Designing an antibody Fv against a winged helix-turn-helix regulator

The target is a winged helix-turn-helix transcriptional regulator from an Anaerolineae bacterium.

Target sequence: MEDLSHSDAERQADIFSVLSNPKRILILRALAEGELSVGDVAQMVDISMQNASHHLRLMKDKGILIRHRKGQSIFYQIAAPEIVAGILEMDPDPAELKDE

Starting Fv, with heavy chain (HC) and light chain (LC) each numbered sequentially: VH: EVQLQESGPSLVKPSQTLSLTCSVTGDSVGLGAWSWIRKFPGNKLEYMGYIRRAGIINYHPSLKSRISITRDTSKNQYYLQLNSVTTEDTATYYCARQNKGYWGQGTSVTVSS VL: DIVLTQSPATLSVTPGDSVSLSCRASQSVNKALHWYQQKSHESPRLLIKYASILNSGIPSRFSGSGSGTDFTLSINSVETEDFGMYFCQQFFDSVITFGGGTKLEIK

Co-folded model of the target and the binder:
């Protein structure tokens, strides 16, 4: 007997589809260390402002991020760490990441 | 395993510049966020700022005019420079890897004539 | 600045008691809140990440809950090594702040 609802499975599938992009994984890891503006994300992930804004809006629309305005700037941060906890904790041993 | 260790003077005169070094092993200071935090007498903690990948800096607004955080990835070190210190800057200074739970042991700095 | 108010300032208990420590934010920080323990002459130790995620190596008697403005750190059956200072830290915005701390001491 299944304990999962069909709507829960659809929500999980949506989240996985958002997270199946390497740029969005890098964005998520960057945001794990604090909120960032769109420009900071673009700089950290080495993508255009337009591309960064697109990814951030998509992740926000799926409930993974939230945004807020601080003065004339828009900042993003992680809204639901429990959904992405595995990714936030998958940071490999730093020594193992060098040149590999 | 990641280890951080603060080094620098334990006594600095008012109006001088406090300069501290954090030496890191087991992780690269070029990746992630690397912070300075201080603890005042009376157990009050203050987050001073960080440096993170791509050289992105974040400083506490009350310190912005006096603080500089820099790094040298070839030495795997990062640095705190605090200008124009007063006795109110007397504290234990910690370097830390933000959000990962790795802290140095702390270094006590007294600002006194 | 987002102000974090911790209460009580001091909590006196006997080993074996269960306790709850409060952290209240002046505005919502969502789940962007960490809990630290600091014993005398030691560096802070990260206990709880993102309000409720237990850090690796931390005993399961520690737990965290809350979102928004009201957060709780719970310790089931306090042990003698648990006495010390406890701080909450928010990182919701770029101005990162700590609470004033709660001292957990032996009765």
């Amino acid at each position: 007997m299944e304990d999962l609802s069909h709507s829960d499975a659809e929500r999980q599938a949506d989240i996985f589809s958002v997270l199946s992009n390497p740029k969005r994984i890098l964005i998520l890891r960057a945001l794990a260390e604090g909120e960032l503006s769109v420009g900071d994300v673009a700089q950290m992930v080495d993508i255009s402002m337009q591309n960064a804004s697109h990814h951030l809006r998509l992740m926000k629309d799926k409930g993974i991020l939230i945004r807020h305005r601080k003065g004339q700037s828009i900042f993003y941060q992680i809204a639901a760490p429990e959904i992405v906890a595995g990714i936030l904790e998958m940071d490999p041993d730093p020594a193992e990441l060098k040149d590999e | 395993e990641v280890q951080l260790q603060e080094s620098g003077p334990s006594l600095v005169k008012p109006s001088q510049t406090l300069s501290l070094t954090c030496s890191v092993t087991g992780d690269s200071v070029g990746l992630g966020a690397w912070s300075w935090i201080r603890k005042f007498p009376g157990n009050k903690l203050e987050y001073m700022g960080y440096i993170r990948r791509a050289g992105i800096i974040n400083y506490h607004p009350s310190l912005k005019s006096r603080i500089s955080i820099t790094r040298d990835t070839s030495k795997n070190q990062y640095y705190l420079q605090l200008n124009s210190v007063t006795t109110e800057d007397t504290a234990t200074y910690y370097c830390a890897r933000q959000n990962k739970g790795y802290w140095g042991q702390g270094t006590s700095v007294t600002v006194s004539s | 600045d987002i102000v974090l108010t911790q209460s009580p300032a001091t909590l006196s208990v006997t080993p074996g008691d269960s306790v709850s420590l409060s952290c209240r934010a002046s505005q919502s920080v969502n789940k962007a809140l960490h809990w630290y323990q600091q014993k005398s002459h030691e560096s802070p130790r990260l206990l709880i990440k993102y309000a409720s995620i237990l850090n690796s190596g931390i005993p399961s008697r520690f737990s965290g809950s809350g979102s928004g403005t009201d957060f709780t750190l719970s310790i089931n059956s306090v042990e003698t090594e648990d006495f010390g200072m406890y701080f909450c830290q928010q990182f919701f915005d770029s101005v990162i702040t700590f609470g004033g701390g709660t001292k957990l001491e032996i009765k």

All structures and binding effects described here come from computation, and none has been measured.

1. What does LC S94→V do to the starting Fv? This CDR-L3 serine hydrogen-bonds to target K70 with its side chain and to target E35 with its backbone. Prediction: The mutant ranks lower, so the starting Fv remains the working design, the one that each new mutant is built on and compared with. The valine version cannot be placed reliably on the target, but losing the serine hydroxyl is a plausible cost.

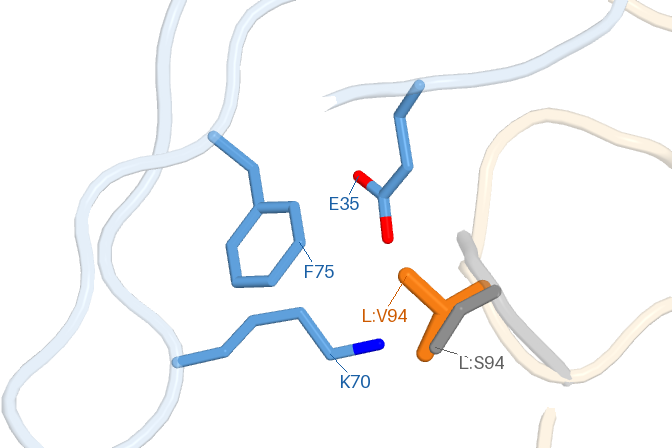
LC S94→V laid onto the earlier design's pose, with the old side chain gray, the new one orange and target E35, K70 and F75 blue. In every panel, a dashed line is a polar contact in that particular model; the text counts only contacts that most of the models share.

2. How do HC R52→F and HC Q98→G fare together? In CDR-H2, R52 hydrogen-bonds to the backbone of target A30 and lies against target E33, L36 and M44. In CDR-H3, Q98 only grazes target E33. Prediction: Computed binding goes down, and both mutations are dropped. No dependable bound structure emerges. Phenylalanine cannot supply arginine's hydrogen bond, and glycine may loosen its loop, so either could be responsible.

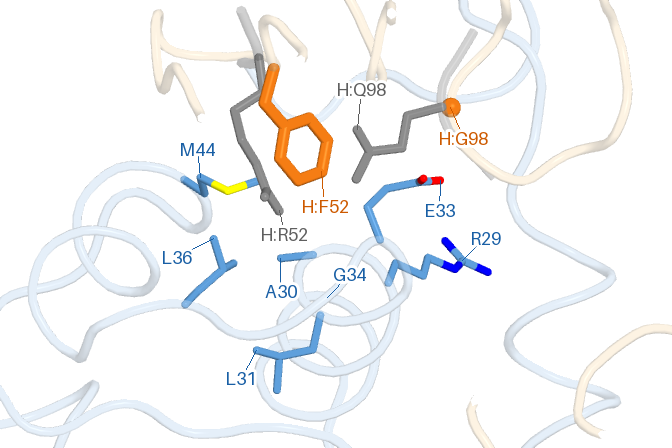
HC R52→F and HC Q98→G with target A30, E33, L36 and M44.

3. What follows from LC I53→V, at a CDR-L2 position that lightly brushes target P81 and A85? Prediction: The mutant ranks worse and is set aside. Its placement is uncertain, and such faint original contacts do not explain why removing one carbon matters.

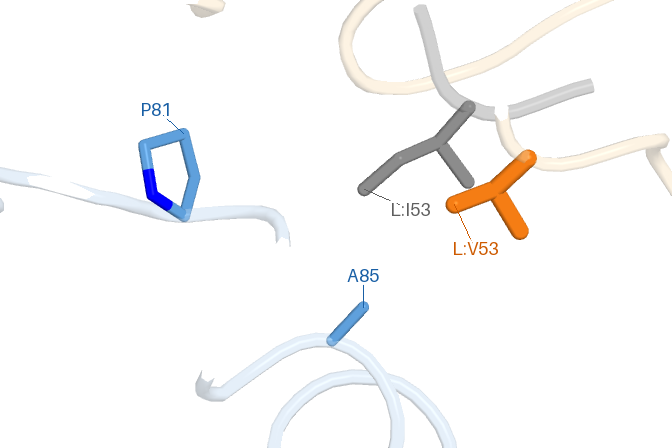
LC I53→V beside target P81 and A85.

4. What happens when HC R53→I is paired with LC D93→E? The CDR-H2 arginine donates a hydrogen bond to the backbone of target M44, while the CDR-L3 aspartate rests against target K70. Prediction: Predicted affinity decreases, leaving the working design unchanged. The modelled complex is too uncertain to read. Isoleucine's lack of a side-chain donor may matter, as may glutamate's extra length.

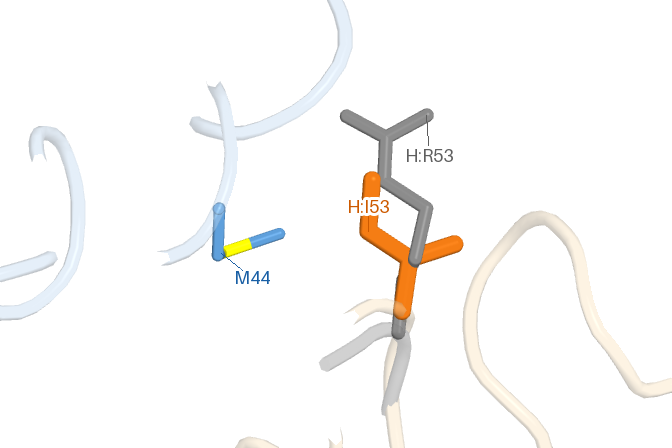
HC R53→I next to target M44.

5. LC N30, in CDR-L1, sits against target I66. What is the effect of LC N30→V? Prediction: This mutant ranks lower, and asparagine stays. A hydrophobic neighbour might seem to invite valine, yet no clear binding arrangement results. Perhaps the loop needs asparagine's polarity or backbone preferences.

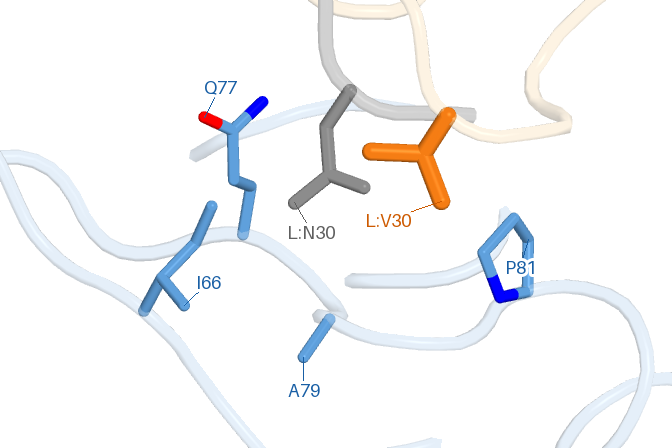
LC N30→V among target I66, Q77, A79 and P81.

6. What comes of HC L31→Y in CDR-H1 together with LC I96→W in CDR-L3? Neither original residue touches the target consistently. Prediction: Computed binding goes up sharply, and both mutations enter the working design. HC Y31 hydrogen-bonds to the backbone of target R29 and A30 and nestles against target R29, P92 and L97, while LC W96 just reaches target E33. HC R97 and N99 also settle against E33, although HC D27 comes near the like-charged target D91. Tyrosine's hydroxyl and broad ring seem well suited to this patch, but its contribution cannot be separated from the tryptophan's.

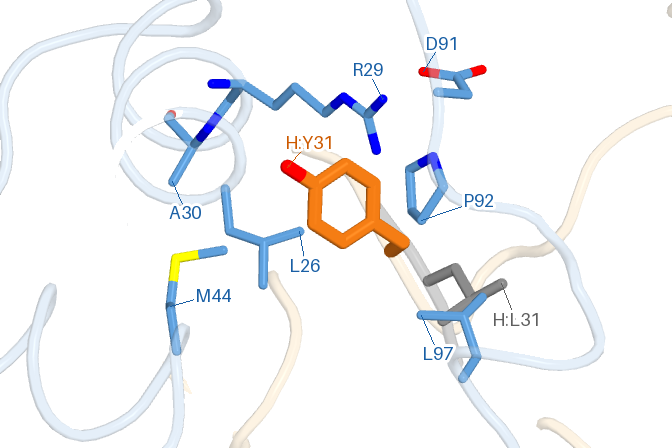
HC L31→Y with target R29, A30, P92 and L97.

7. How does the design respond to HC G32→R? This glycine follows the new tyrosine and makes only glancing contact with target E33. Prediction: The mutant ranks worse, so glycine is retained. The arginine forms a salt bridge with target D91 and a hydrogen bond to the backbone of target P92. Meanwhile HC Y31 picks up target P94 but loses its bonds to target R29 and A30 and its contact with P92. The new interactions probably fail to repay that disturbance.

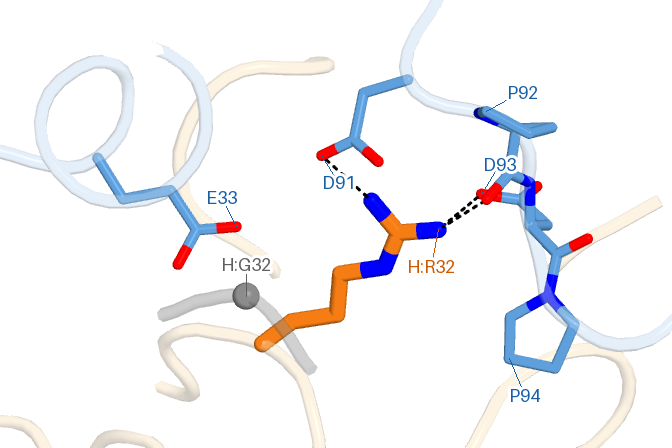
HC G32→R near target E33, D91, P92 and P94.

8. What does LC N30→I do, with the asparagine still lying against target I66? Prediction: Predicted affinity decreases steeply, and the mutation is discarded. As with valine, there is no trustworthy complex to inspect. Both replacements are hydrophobic and branch close to the backbone, which suggests that this type of side chain fits the loop poorly.

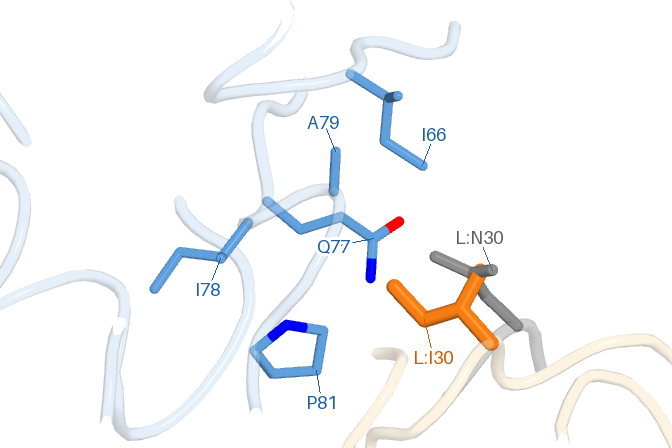
LC N30→I with target I66, Q77, I78 and P81.

9. HC R53 now both leans on target M44 and hydrogen-bonds to its backbone. Where does HC R53→H rank? Prediction: It ranks higher and becomes the working design. Histidine preserves both interactions and adds contact with target L97. Nearby, HC A54 meets target M44 and HC I56 meets target Q43, though HC R97 loses its packing against target E33. A more compact hydrogen-bond donor may let CDR-H2 sit closer to this helix.

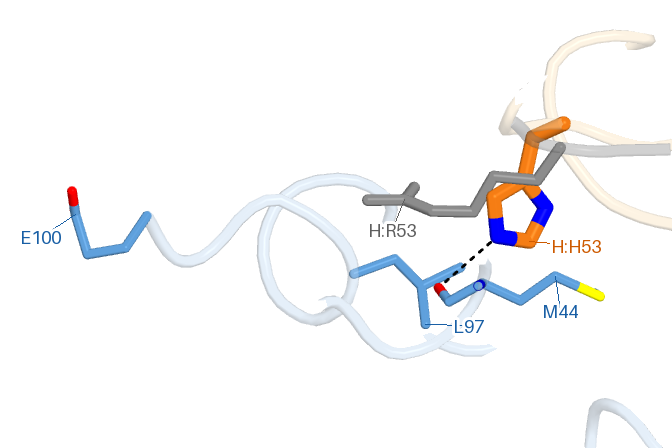
HC R53→H alongside target M44, L97 and E100.

10. What is the result of combining HC R52→I with LC Y50→F? HC R52 bonds to the target backbone at A30, E33 and G34 and presses against target E33, L36 and M44. LC Y50, in CDR-L2, bonds to the backbone of target A32 and touches target I78, P81 and L88. Prediction: Computed binding goes down a long way, and neither mutation is kept. The mutant has no well-defined position on the target. Each mutation removes a side-chain donor, a likely cost that cannot be pinned on either alone.

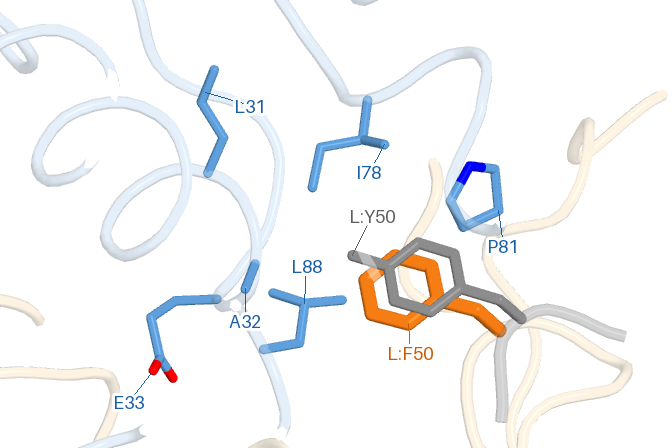
LC Y50→F with target A32, I78, P81 and L88.

11. How do HC Y31→F and LC W96→S perform as a pair? The tyrosine currently bonds to the backbone of target A30 and contacts target D91, P92 and L97, while the tryptophan skims target E33. Prediction: The pair ranks far lower and is dropped. Neither new residue holds a lasting target contact. HC R52 loses its bonds to the backbone of target E33 and G34, although HC Q98 gains one to E33. The hydroxyl may anchor HC Y31, and LC W96 may brace neighbouring loops, but this mutant cannot distinguish those explanations.

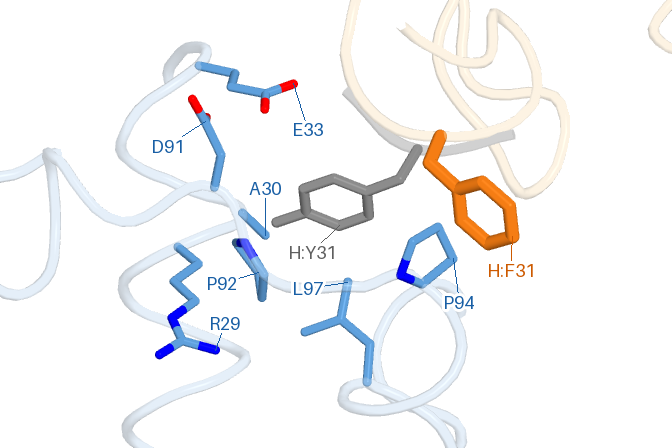
HC Y31→F among target A30, D91, P92 and L97.

12. What does LC Y50→L do alone, given the tyrosine's bond to target A32 and its contacts with target I78, P81 and L88? Prediction: Predicted affinity decreases greatly, so tyrosine stays. Of those partners, leucine retains only P81. Some contacts form elsewhere, but HC Y31 also lets go of target D91 and P92. This site appears to need the reach of an aromatic ring, its hydroxyl, or both.

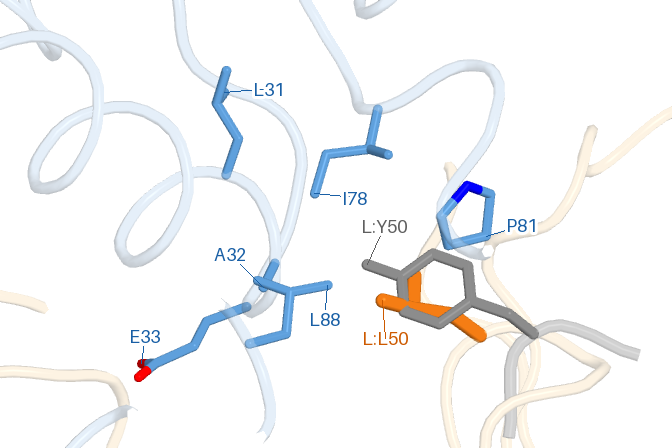
LC Y50→L facing target A32, I78, P81 and L88.

13. HC R97, in CDR-H3, forms salt bridges with target E33 and D91. What happens with HC R97→K? Prediction: The mutant ranks far worse and is not carried forward. Lysine keeps the charge but makes no persistent target contact, and HC Y31 and R52 lose interactions too. Spanning these acidic residues probably takes arginine's longer reach and broad guanidinium group.

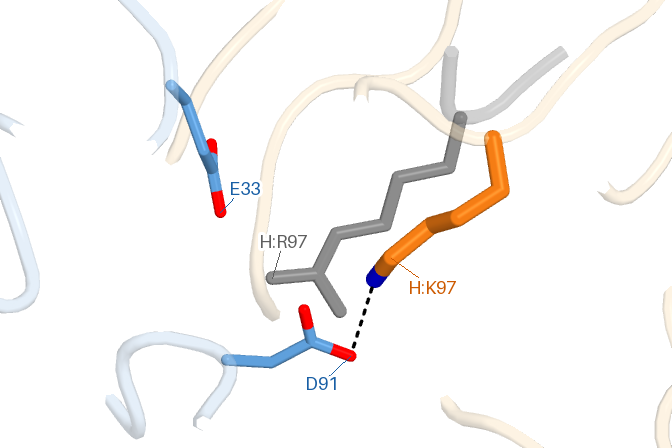
HC R97→K with target E33 and D91.

14. How does LC S94→V fare in the present working design, where the serine bonds to target E35 through both backbone and side chain? Prediction: Computed binding goes down again, and serine remains. Valine keeps the backbone bond and rests against E35, but the side-chain bond disappears. Among other shifts, HC R52 gains a bond to the backbone of E35 while losing its packing against target E33 and M44. Both tests of valine point to a useful role for the hydroxyl.

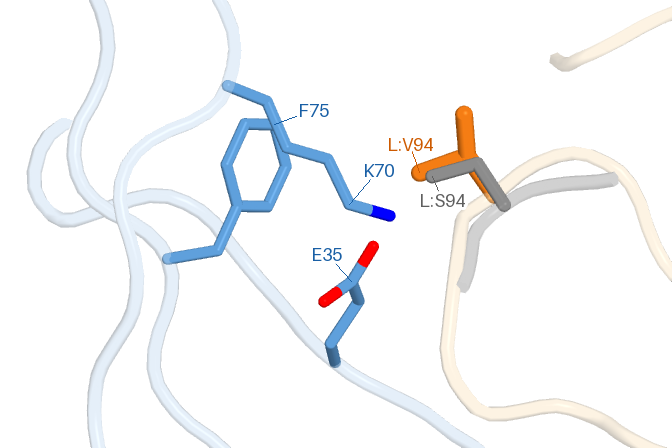
LC S94→V near target E35, K70 and F75.

15. What is the effect of HC N99→M? This CDR-H3 asparagine hydrogen-bonds to the backbone of target A32 and lies against target E33. Prediction: Predicted affinity increases, and methionine joins the working design. It keeps the E33 contact but gives up the hydrogen bond, so the contacts do not explain the gain. A flexible, nonpolar side chain may simply be easier to bury here.

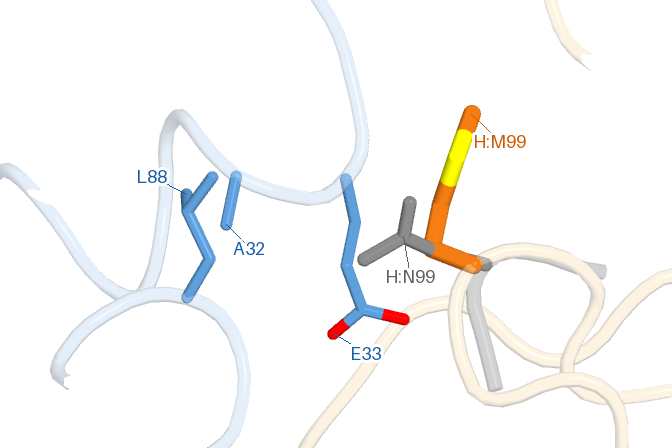
HC N99→M beside target A32, E33 and L88.

16. What follows from LC A32→G with LC Y50→N? The CDR-L1 alanine hardly reaches target Q77, while the tyrosine still bonds to target A32 and contacts target I78, P81 and L88. Prediction: The mutant ranks much lower, and both mutations are discarded. The Fv shifts on the target, with LC G32 brushing target P81 and LC N50 meeting target P81 and E82. HC R97 loses its bridge to target D91, and HC R52 and A54 lose target M44. Losing the tyrosine is a plausible cause, given the leucine result, though glycine may contribute.

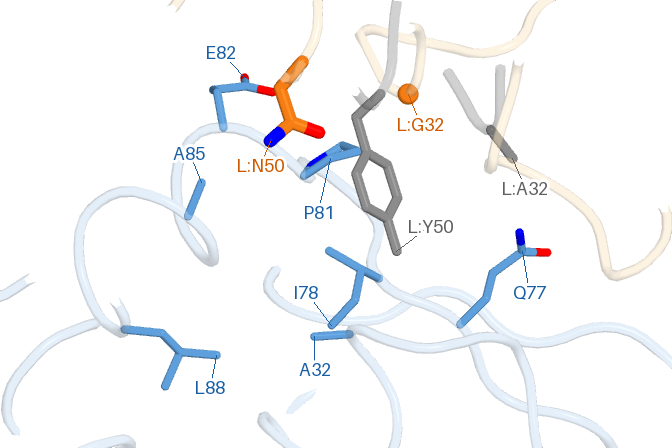
LC Y50→N and LC A32→G with target A32, Q77, P81 and E82.

17. What do HC A33→N and HC H53→V do together? The CDR-H1 alanine touches target E33 and bonds to it through its own backbone, while the histidine touches target M44 and bonds to that residue's backbone. Prediction: Computed binding goes down sharply, so the working design stands. Asparagine keeps alanine's interactions and adds a bond to the backbone of E33. Valine still touches M44 but cannot bond to it, and HC A54 loses contact there. The missing donor may be costly, as suspected for isoleucine at this position, but crowding by asparagine is also possible.

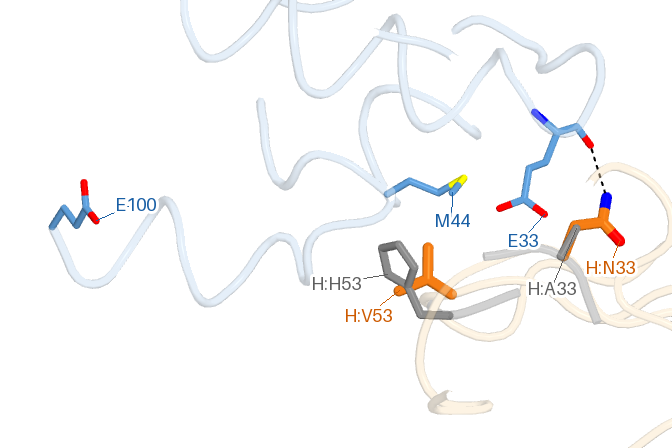
HC A33→N and HC H53→V with target E33, M44 and E100.

The best design overall is mutant 15, which carries HC L31→Y, HC R53→H, HC N99→M and LC I96→W and ranks far higher than the starting Fv.

Final sequence: VH: EVQLQESGPSLVKPSQTLSLTCSVTGDSVGYGAWSWIRKFPGNKLEYMGYIRHAGIINYHPSLKSRISITRDTSKNQYYLQLNSVTTEDTATYYCARQMKGYWGQGTSVTVSS VL: DIVLTQSPATLSVTPGDSVSLSCRASQSVNKALHWYQQKSHESPRLLIKYASILNSGIPSRFSGSGSGTDFTLSINSVETEDFGMYFCQQFFDSVWTFGGGTKLEIK

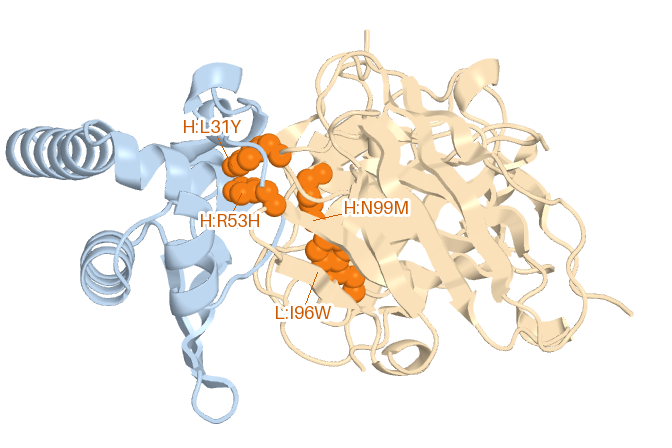
The whole final complex, with the target pale blue, the binder pale orange and side chains that differ from the start as orange spheres.

For this target, the predictions favor side chains that donate hydrogen bonds to its backbone while packing against its surface. Tyrosine does this at HC 31 and LC 50, arginine at HC 52 and histidine at HC 53, together engaging target A30, A32, E33, G34 and M44. They also favor methionine over asparagine at HC 99. Tryptophan at LC 96 is supported only in partnership with HC Y31.

The target's acidic residues call for positive or hydrogen-bonding partners, notably arginine at HC 97 for target E33 and D91, and serine at LC 94 for target E35. HC K100, LC K31 and LC K49 form modelled salt bridges with target D91, E82 and E89 respectively, although no mutant tests them.

The predictions argue against valine or isoleucine at LC 30, valine at LC 53 or LC 94, smaller nonaromatic residues at LC 50 and lysine at HC 97. Arginine at HC 32 is also disfavored, apparently because it unsettles HC Y31, so a new contact is best judged together with what its neighbours lose.